# Nanobody variants against a putative phosphoglycerate mutase

The target is a putative phosphoglycerate mutase from Actinomycetota.

Target sequence: MRLYLTRHGQTASNVGRLLDTAAPGADLTDLGRQQARDLVERVATMLAVEDLGAVYASDLVRARQTATPLAQSLGLDVVVVDGLREIQAGDWEMTDDWMPFVEAVTRWGDDPTERIPGGETGVEFMQRYEDALLRIAGDGHSAALAVSHGAAIRCWTTATFGLGTDFFATRNLDNTLVVTLEHEPSTGWGLVAWGDEPVVDA

Starting nanobody, numbered sequentially along the chain: QLQLVESGGGLVQAGGSMRLSCAASGSIWGLNMGWHRQAPGKQRELVAAIGFVSTYYDDSVKGRFTISRDNTKNTVYLQMNSLKVEDTAVYYCARSVQFGDRIIYYWGQGTQVTVSS

Structure prediction before any mutation:
């Protein structure tokens, strides 16, 4: 099956450069709501002749708000999957200094049992995120879209596809940028594209 | 580049058990890992695969073989029970990654498994 995985639209926390990870989270800005509407047209272009069988979002408000225009345009409900949440920042929640968080997530490549203080370990994050993605892959749709979060998407793709540690820290994932994935039971997850860029050898 | 070294192969009687190990030169956390086998005159075939959470088994080995991983030791295992003569092959550890329509494999050197009647 094909999965389109996207980062939610802009929030005030993004404008303020704040590490907003806890539920319920900030609402979309006016720009964030426009990004959600623009996503409808971009997905139509990306899908060619295939329709989405389902639209998923994390339980955070910004993710559900981003998914809603697309789901409405397709006559679908947004299916909430709480495992798609952002990496929990714990004691670093709402900080404007992201470096401790980025460094901790980067160190998961060497020690995935390291805990973000008051937050998650790499093992805990990957378990819930992989379970969420496998649930979506198992729902029997040929194609679906899921709205998730910037650090979660980058961390999961870096780990799953064996990308370098710089990929997590430096790879651009703008609000509503779409990562294209495929899933097959025998081969697992495949990375097809990052935005408009086809992925050829990582 | 990640290097993979298999061990644990050898001679075993039919009905017996054997455990293969695959030691990686670096972290395998999150990677899709697997075991393939190649019998004489046959093509290499997937036996089992393991992601972070999920496992896959070829129908010919379901219920007899178990794939597992230890990310702290960067090692993948294949526990083979109720071995049959038909399981005789060279067994290869692999990392696989799919980019678009292409699957890229990183192979170990292989280990021989011989099942005698």
């Amino acid at each position: 099956m094909r999965l389109y995985l996207t980062r939610h639209g802009q929030t005030a926390s993004n404008v303020g450069r704040l590490l907003d990870t806890a539920a319920p989270g900030a609402d979309l800005t006016d720009l964030g709501r426009q990004q959600a509407r623009d996503l409808v047209e971009r997905v139509a272009t990306m899908l060619a002749v295939e329709d989405l069988g389902a639209v998923y979002a994390s339980d955070l408000v910004r993710a559900r708000q981003t998914a809603t225009p697309l789901a409405q345009s397709l006559g679908l409900d947004v299916v909430v999957v709480d495992g798609l949440r952002e990496i929990q920042a714990g004691d670093w929640e709402m900080t404007d200094d992201w470096m401790p968080f980025v460094e901790a997530v980067t160190r998961w490549g060497d020690d995935p049992t390291e805990r973000i203080p008051g937050g998650e370990t790499g093992v805990e994050f990957m378990q819930r995120y992989e379970d969420a993605l496998l649930r979506i892959a198992g729902d029997g749709h040929s194609a679906a879209l899921a709205v998730s979060h910037g650090a979660a998407i980058r961390c999961w793709t870096t780990a799953t596809f064996g990308l370098g540690t710089d990929f997590f820290a430096t790879r651009n994932l703008d609000n509503t940028l779409v990562v294209t994935l495929e899933h097959e039971p025998s081969t697992g997850w495949g990375l097809v594209a990052w935005g408009d860029e086809p992925v050829v050898d990582a | 580049q990640l290097q993979l070294v298999e061990s644990g192969g050898g001679l075993v009687q039919a009905g017996g058990s054997m455990r293969l190990s695959c030691a990686a030169s670096g972290s395998i956390w999150g990677l899709n890992m697997g075991w393939h086998r190649q019998a004489p005159g046959k093509q290499r075939e997937l036996v089992a695969a393991i992601g972070f959470v999920s496992t896959y088994y070829d129908d010919s080995v379901k219920g007899r073989f178990t794939i597992s991983r230890d990310n702290t030791k960067n090692t993948v295992y294949l526990q083979m029970n109720s071995l049959k003569v038909e399981d005789t092959a060279v067994y290869y550890c692999a990392r696989s990654v799919q980019f678009g329509d292409r699957i890229i494999y990183y192979w170990g050197q292989g280990t021989q498994v011989t099942v005698s009647s």

All structures and binding outcomes here are computed predictions, not measurements.

## 1. N32D

Asn32, in the binder's CDR1, only grazes target Thr187. Changing it to aspartate is predicted to be severely damaging, and the starting design remains the running best. The variant cannot be placed reliably on the target. Since the two side chains are nearly the same size, the likely problem is the added negative charge.

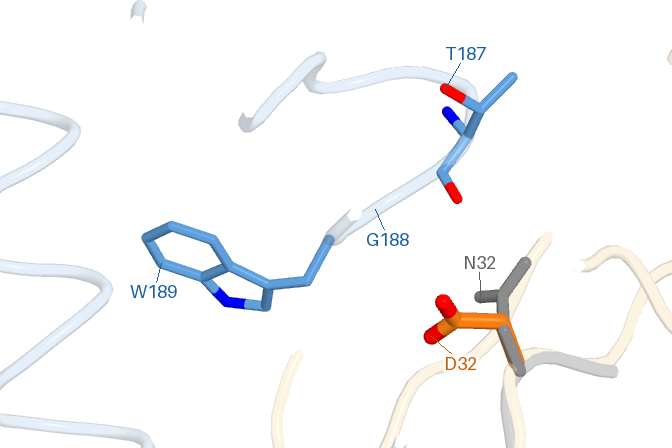
N32D near target Thr187, Gly188 and Trp189, with the old side chain in gray, the new one in orange and target residues in blue. These views use one predicted model apiece and draw its polar contacts as dashes; the discussion ignores those that don't recur across predictions.

## 2. W29H

The binder's Trp29, also in CDR1, lies against target Trp108, Pro112, Gly122, Met126 and Ala159. Histidine here is predicted to be highly damaging and is not kept. No dependable binding pose emerges. A smaller, more polar ring probably covers this largely nonpolar patch poorly.

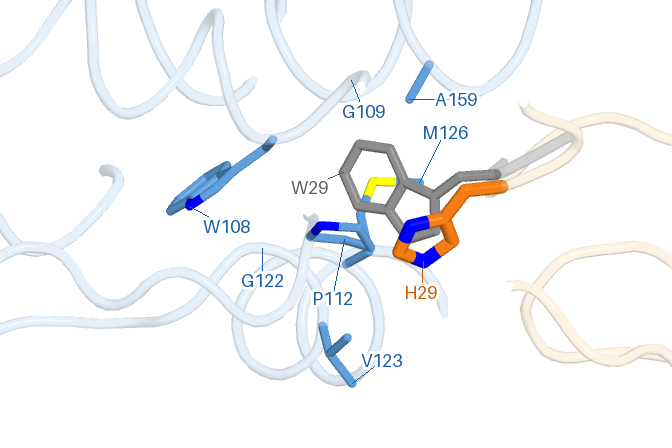
W29H laid onto the earlier design's pose, among target Trp108, Pro112, Met126 and Ala159.

## 3. Y56N + Q98I + G100K

Tyr56 in CDR2 rests on target Pro185 and Ser186. In CDR3, Gln98 hydrogen-bonds to target Thr187 and contacts Gly190, and both Gln98 and Gly100 form backbone hydrogen bonds with the backbone of target Leu191.

Together the changes are predicted to be severely damaging, so the running best stands. The variant's position is uncertain, and no single change can be blamed. Losing the aromatic contact and crowding the backbone pairing are both plausible causes.

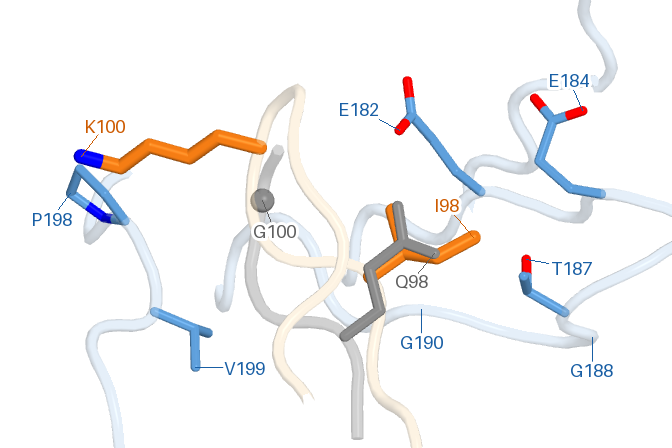
Q98I and G100K, with target residues including Glu182, Glu184, Thr187 and Gly190.

## 4. S27N + V97I + G100R

Ser27 in CDR1 hydrogen-bonds to the backbone of target Gly109. In CDR3, Val97 leans on target Phe161, and Gly100 pairs with target Leu191. This combination is predicted to be damaging and is dropped. There is no trustworthy pose to inspect, though arginine may be hard to fit where glycine brings the two backbones together.

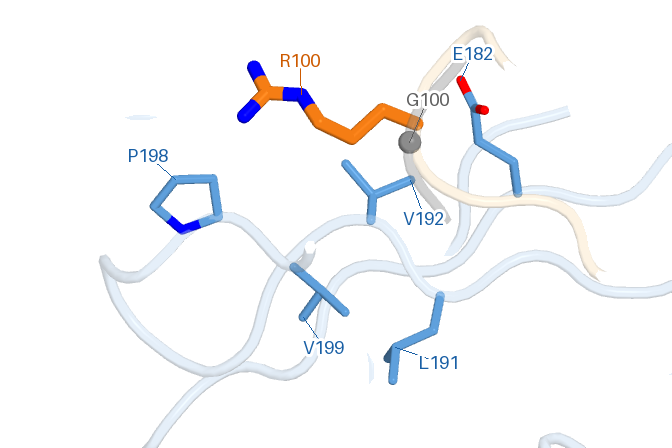
G100R beside target Glu182, Leu191, Val192 and Val199.

## 5. W29E + N32V + F52Y

Binder Trp29 covers the patch around target Pro112 and Met126, binder Asn32 brushes target Thr187, and Phe52 in CDR2 sits against target Met126 and Gln127 on a helix. The variant is predicted to be strongly damaging and goes no further. It finds no well-defined position. Placing a charged glutamate on the nonpolar patch is the main suspect, in line with W29H, but the other changes may contribute.

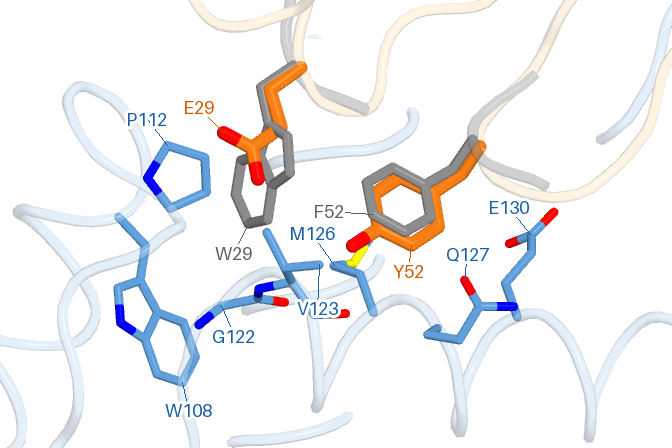
F52Y and W29E laid onto the earlier design's pose, near target Trp108, Pro112, Met126 and Gln127.

## 6. F99R

Phe99 in CDR3 nestles against target Leu191, Val199 and Asp201. Arginine in its place is predicted to be severely damaging, leaving the starting design as the running best. The modelled complex is too uncertain to give contacts. Any attraction to target Asp201 apparently fails to repay the loss of a hydrophobic ring.

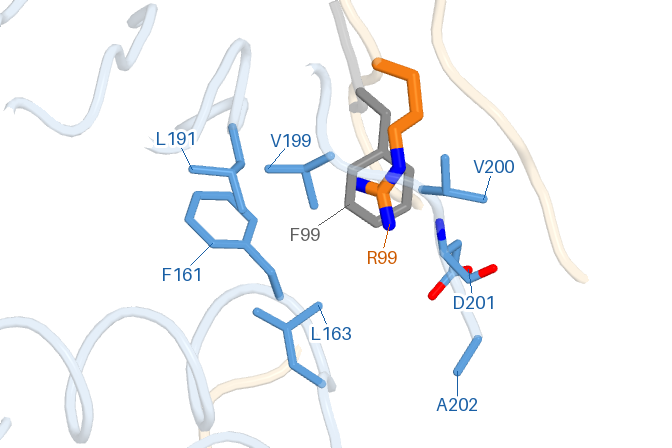
F99R with target Phe161, Leu191, Val199 and Asp201.

## 7. N32R

Binder Asn32 makes only glancing contact with target Thr187. Arginine is predicted to be advantageous, and N32R enters the running best.

Arg32 hydrogen-bonds to the backbone of target Pro185, Ser186 and Thr187, and lies along Thr187 and Gly188. Binder Phe99 also gains contact with target Phe161. A long, positive hydrogen-bond donor probably suits the backbone carbonyls of this turn, which would also explain the poor result with aspartate.

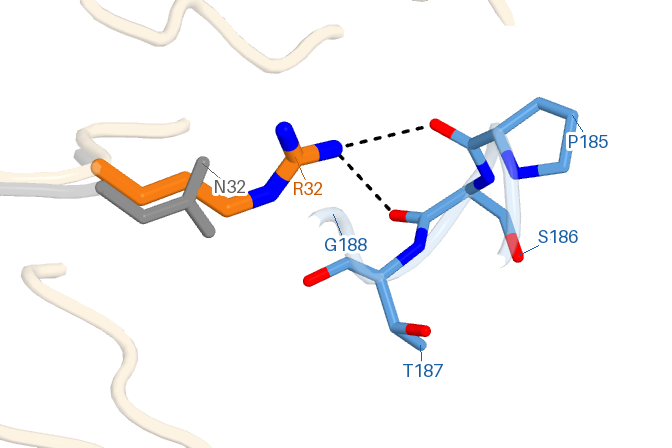
N32R beside target Pro185, Ser186, Thr187 and Gly188.

## 8. L31N

Leu31 in CDR1 skims target Ala159 and Gly162. Asparagine is predicted to be tolerated, with essentially no difference from the running best, and is not carried forward. Asn31 adds a hydrogen bond to the backbone of target Ala159. That bond may only repay the cost of taking the amide out of water.

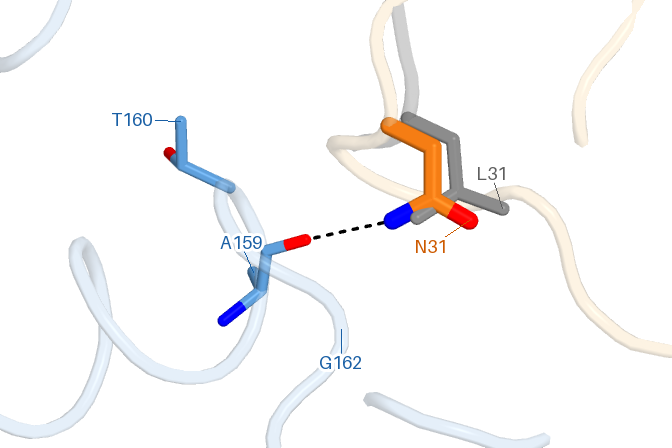
L31N near target Ala159, Thr160 and Gly162.

## 9. F99L + R102E + I103V

These changes all fall in CDR3. In the running best, Phe99 contacts target Phe161, Leu163, Leu191, Val199 and Asp201, Arg102 just reaches target Val200, and Ile103 rests on target Thr187. The set is predicted to be advantageous and is carried forward whole.

Binder Leu99 keeps the old contacts except target Leu163, Val103 stays on target Thr187, and Glu102 has no lasting partner. Binder Gln98 moves its hydrogen bond from target Thr187 to Glu182. These contacts do not clearly explain the gain.

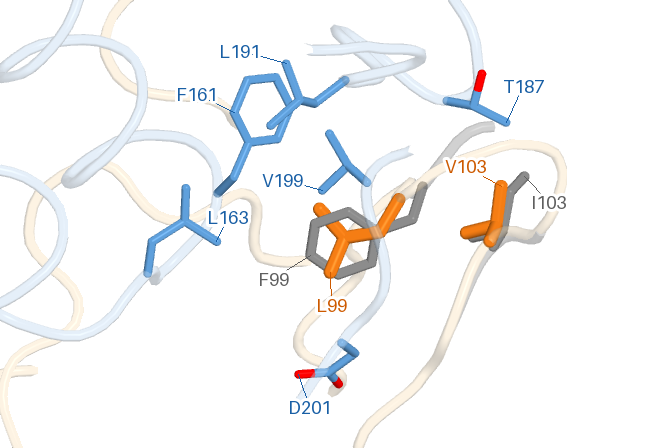
F99L and I103V with target Phe161, Leu163, Thr187, Leu191 and Val199.

## 10. S27K + R95L + L99Q

Binder Ser27 and Arg95, the latter in CDR3, hydrogen-bond to the target backbone at Gly109 and Phe161 respectively. Binder Leu99 contacts target Phe161, Leu191, Val199 and Asp201. Replacing all three is predicted to be damaging, and the running best is unchanged.

Binder Lys27 forms a salt bridge with target Asp110, but Leu95 and Gln99 make no consistent contact. Binder Val97 also leaves target Phe161, and Gln98 loses its bonds to target Glu182 and Leu191. The loosened CDR3 seems to outweigh the new salt bridge.

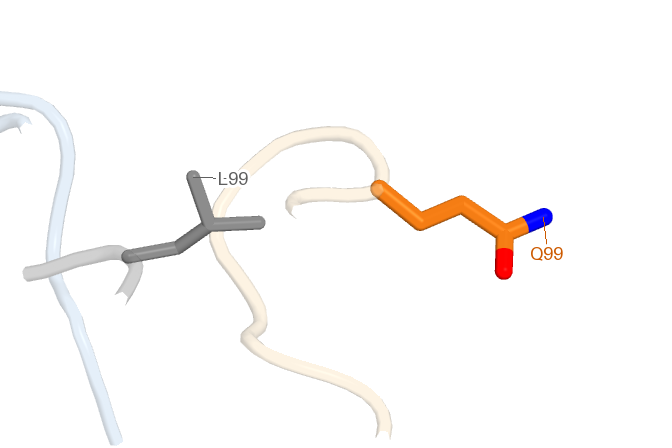
L99Q with the old binder laid onto the new pose, and no target residue close enough to draw.

## 11. Q98R

Binder Gln98 hydrogen-bonds to target Glu182, lies over Gly190 and pairs with the Leu191 backbone. This single change is predicted to be advantageous and joins the running best.

Arg98 keeps the Gly190 contact and the backbone pairing, forms a salt bridge with target Glu184 and hydrogen-bonds to Thr187. Positive charge likely suits this acidic strand, enough to offset binder Leu99 losing touch with target Phe161 and Asp201.

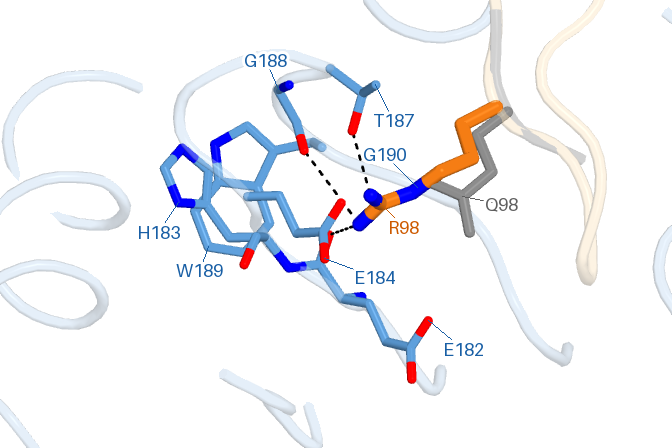
Q98R with target Glu182, Glu184, Thr187 and Gly190.

## 12. G30P + S54G + G100A

Gly30 in CDR1 lightly touches target Met126, Ala159 and Thr160. Ser54 in CDR2 sits against target Leu134, and binder Gly100 pairs with target Leu191. The result is predicted to be highly damaging, and none of the changes is kept.

Binder Pro30 presses on target Met126 and Ala159, and Ala100 retains the backbone bond. Binder Gly54 scarcely reaches target Leu134, which Val53 now contacts. However, binder Ser27 loses its bond to target Gly109, and Trp29 loses target Trp108 and Ala159. Proline may distort CDR1, although its effect is not isolated.

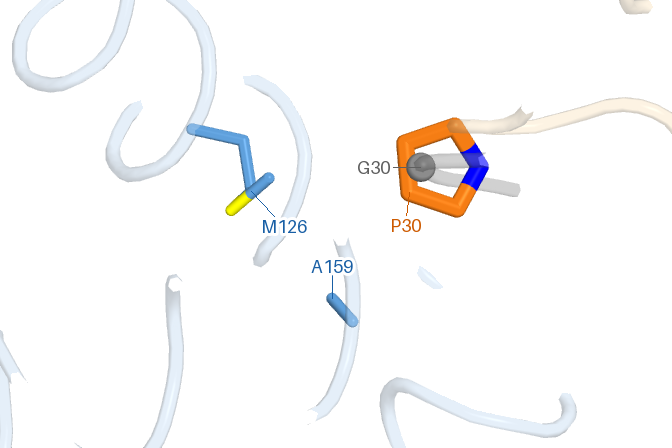
G30P next to target Met126 and Ala159.

## 13. R32N + G100S + V103R

Binder Arg32 engages the target turn from Pro185 to Gly188, Val103 rests on target Thr187, and Gly100 pairs with target Leu191. This variant is predicted to be severely damaging and is set aside. No reliable complex is obtained. Undoing N32R probably accounts for part of the loss, and the larger side chains in CDR3 may add to it.

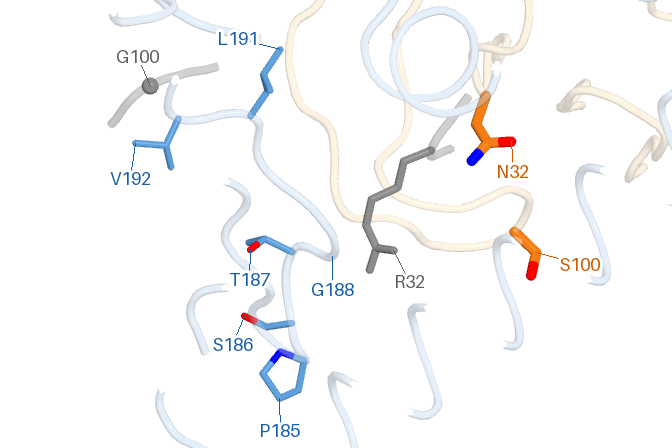
R32N and G100S with target Pro185 to Gly188, Leu191 and Val192.

## 14. W29F + L99F + E102R

Binder Trp29 contacts target Trp108, Gly109, Pro112, Gly122, Met126 and Ala159. Binder Leu99 touches target Leu191 and Val199, while Glu102 has no stable contact. The changes, two of which restore starting residues, are predicted to be advantageous and all pass into the running best.

Binder Phe29 gives up target Trp108 and Gly109, keeps the rest and adds Val123. Binder Phe99 adds target Phe161 and Leu163, and Arg102 only brushes target Asp201. Fuller hydrophobic contact at position 99 is a plausible reason, but the credit cannot be divided.

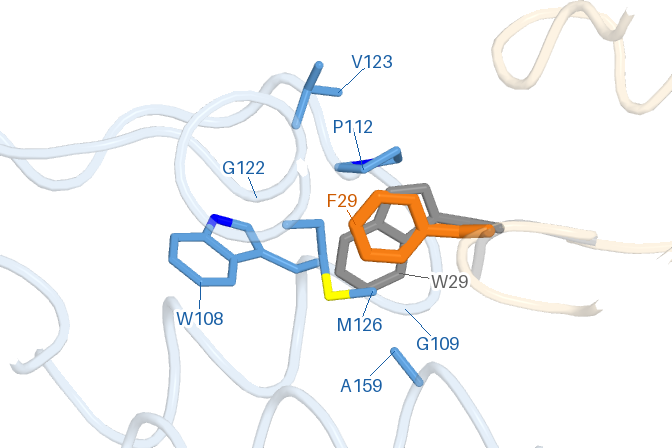
W29F among target Trp108, Pro112, Val123, Met126 and Ala159.

## 15. F52V + Y56H + F99H

Binder Phe52 spans target Val123, Met126, Gln127 and Glu130, and Tyr56 rests on target Pro185 and Ser186. Binder Phe99 covers target Phe161, Leu163, Leu191 and Val199. Shrinking these side chains is predicted to be damaging, so the running best holds.

Binder Val52 loses target Val123, His56 keeps its partners, and His99 retains only target Val199. Binder Val53 and Arg98 pick up target Asp131 and Trp189 respectively. The reduced nonpolar contact, especially at position 99, is the likeliest cost.

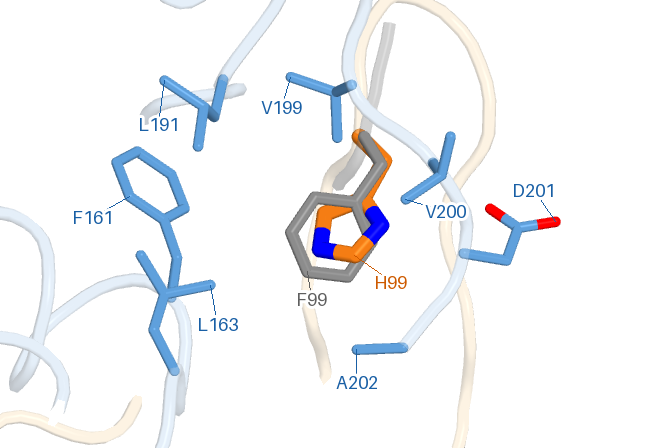
F99H with target Phe161, Leu163, Leu191 and Val199.

## 16. F29L + R32Y + R95K

Binder Phe29 covers target Pro112, Gly122, Val123, Met126 and Ala159. Binder Arg32 bonds to the target backbone from Pro185 to Thr187, and Arg95 now only grazes target Phe161 and Gly162. The combination is predicted to be strongly damaging and is discarded.

Binder Leu29 reaches only target Pro112 and Met126. Binder Tyr32 still lies along the turn but hydrogen-bonds only to target Pro185, and Lys95 has no persistent contact. Weakening both CDR1 anchors at once probably explains the loss.

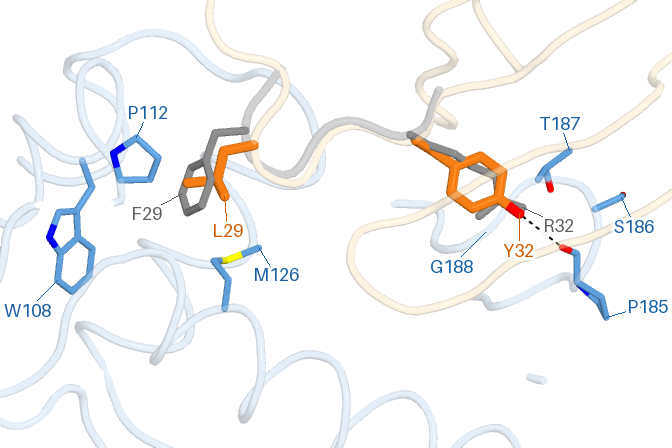
R32Y and F29L with target Pro112, Met126 and Pro185 to Gly188.

## 17. F99N

Binder Phe99 lies against target Phe161, Leu163, Leu191 and Val199. Asparagine is predicted to be damaging, and phenylalanine stays. Asn99 makes only faint contact with target Leu191 and Val199 to Ala202, and binder Val97 loses target Phe161. As with F99R, a polar side chain appears to be a poor match for this hydrophobic site.

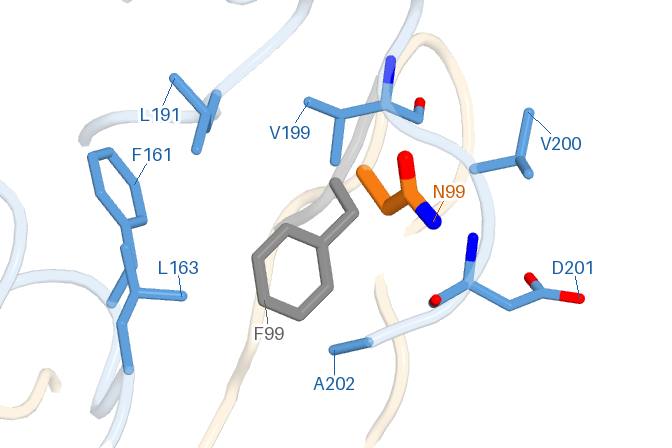
F99N with target Phe161, Leu163, Leu191, Val199 and Asp201.

## The best design and what the target favors

The best design overall is variant 14, which differs from the start by W29F + N32R + Q98R + I103V. It is predicted to be far better than the starting design, and its interface is modelled with confidence.

Final sequence: QLQLVESGGGLVQAGGSMRLSCAASGSIFGLRMGWHRQAPGKQRELVAAIGFVSTYYDDSVKGRFTISRDNTKNTVYLQMNSLKVEDTAVYYCARSVRFGDRVIYYWGQGTQVTVSS

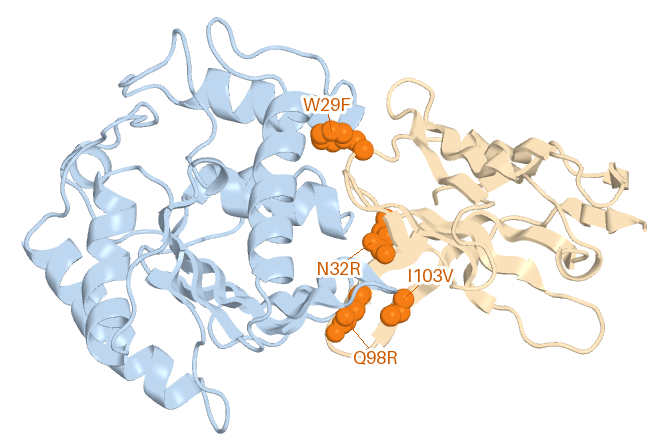
The whole final complex, with the target in pale blue, the binder in pale orange and side chains that differ from the start as orange spheres.

The predictions favor arginine at binder positions 32 and 98, each supported by a single change. Arg32 bonds to the backbone of the target's Pro185 to Thr187 turn, and Arg98 forms salt bridges with target Glu182 and Glu184 in the final model.

They also favor large hydrophobic side chains at two binder positions. Position 29 takes phenylalanine or tryptophan against the patch around target Pro112 and Met126. Position 99 takes phenylalanine, with leucine also workable, against target Leu191 and Val199. Binder Ser27, Phe52, Tyr56, Val97 and Val103 supply supporting contacts, while the backbones of Arg98 and Gly100 pair with target Leu191.

The predictions argue against aspartate at binder position 32 and against polar or charged residues at 29 and 99. They also favor keeping Gly100, since every variant that replaces it fares worse, although always in the company of other changes.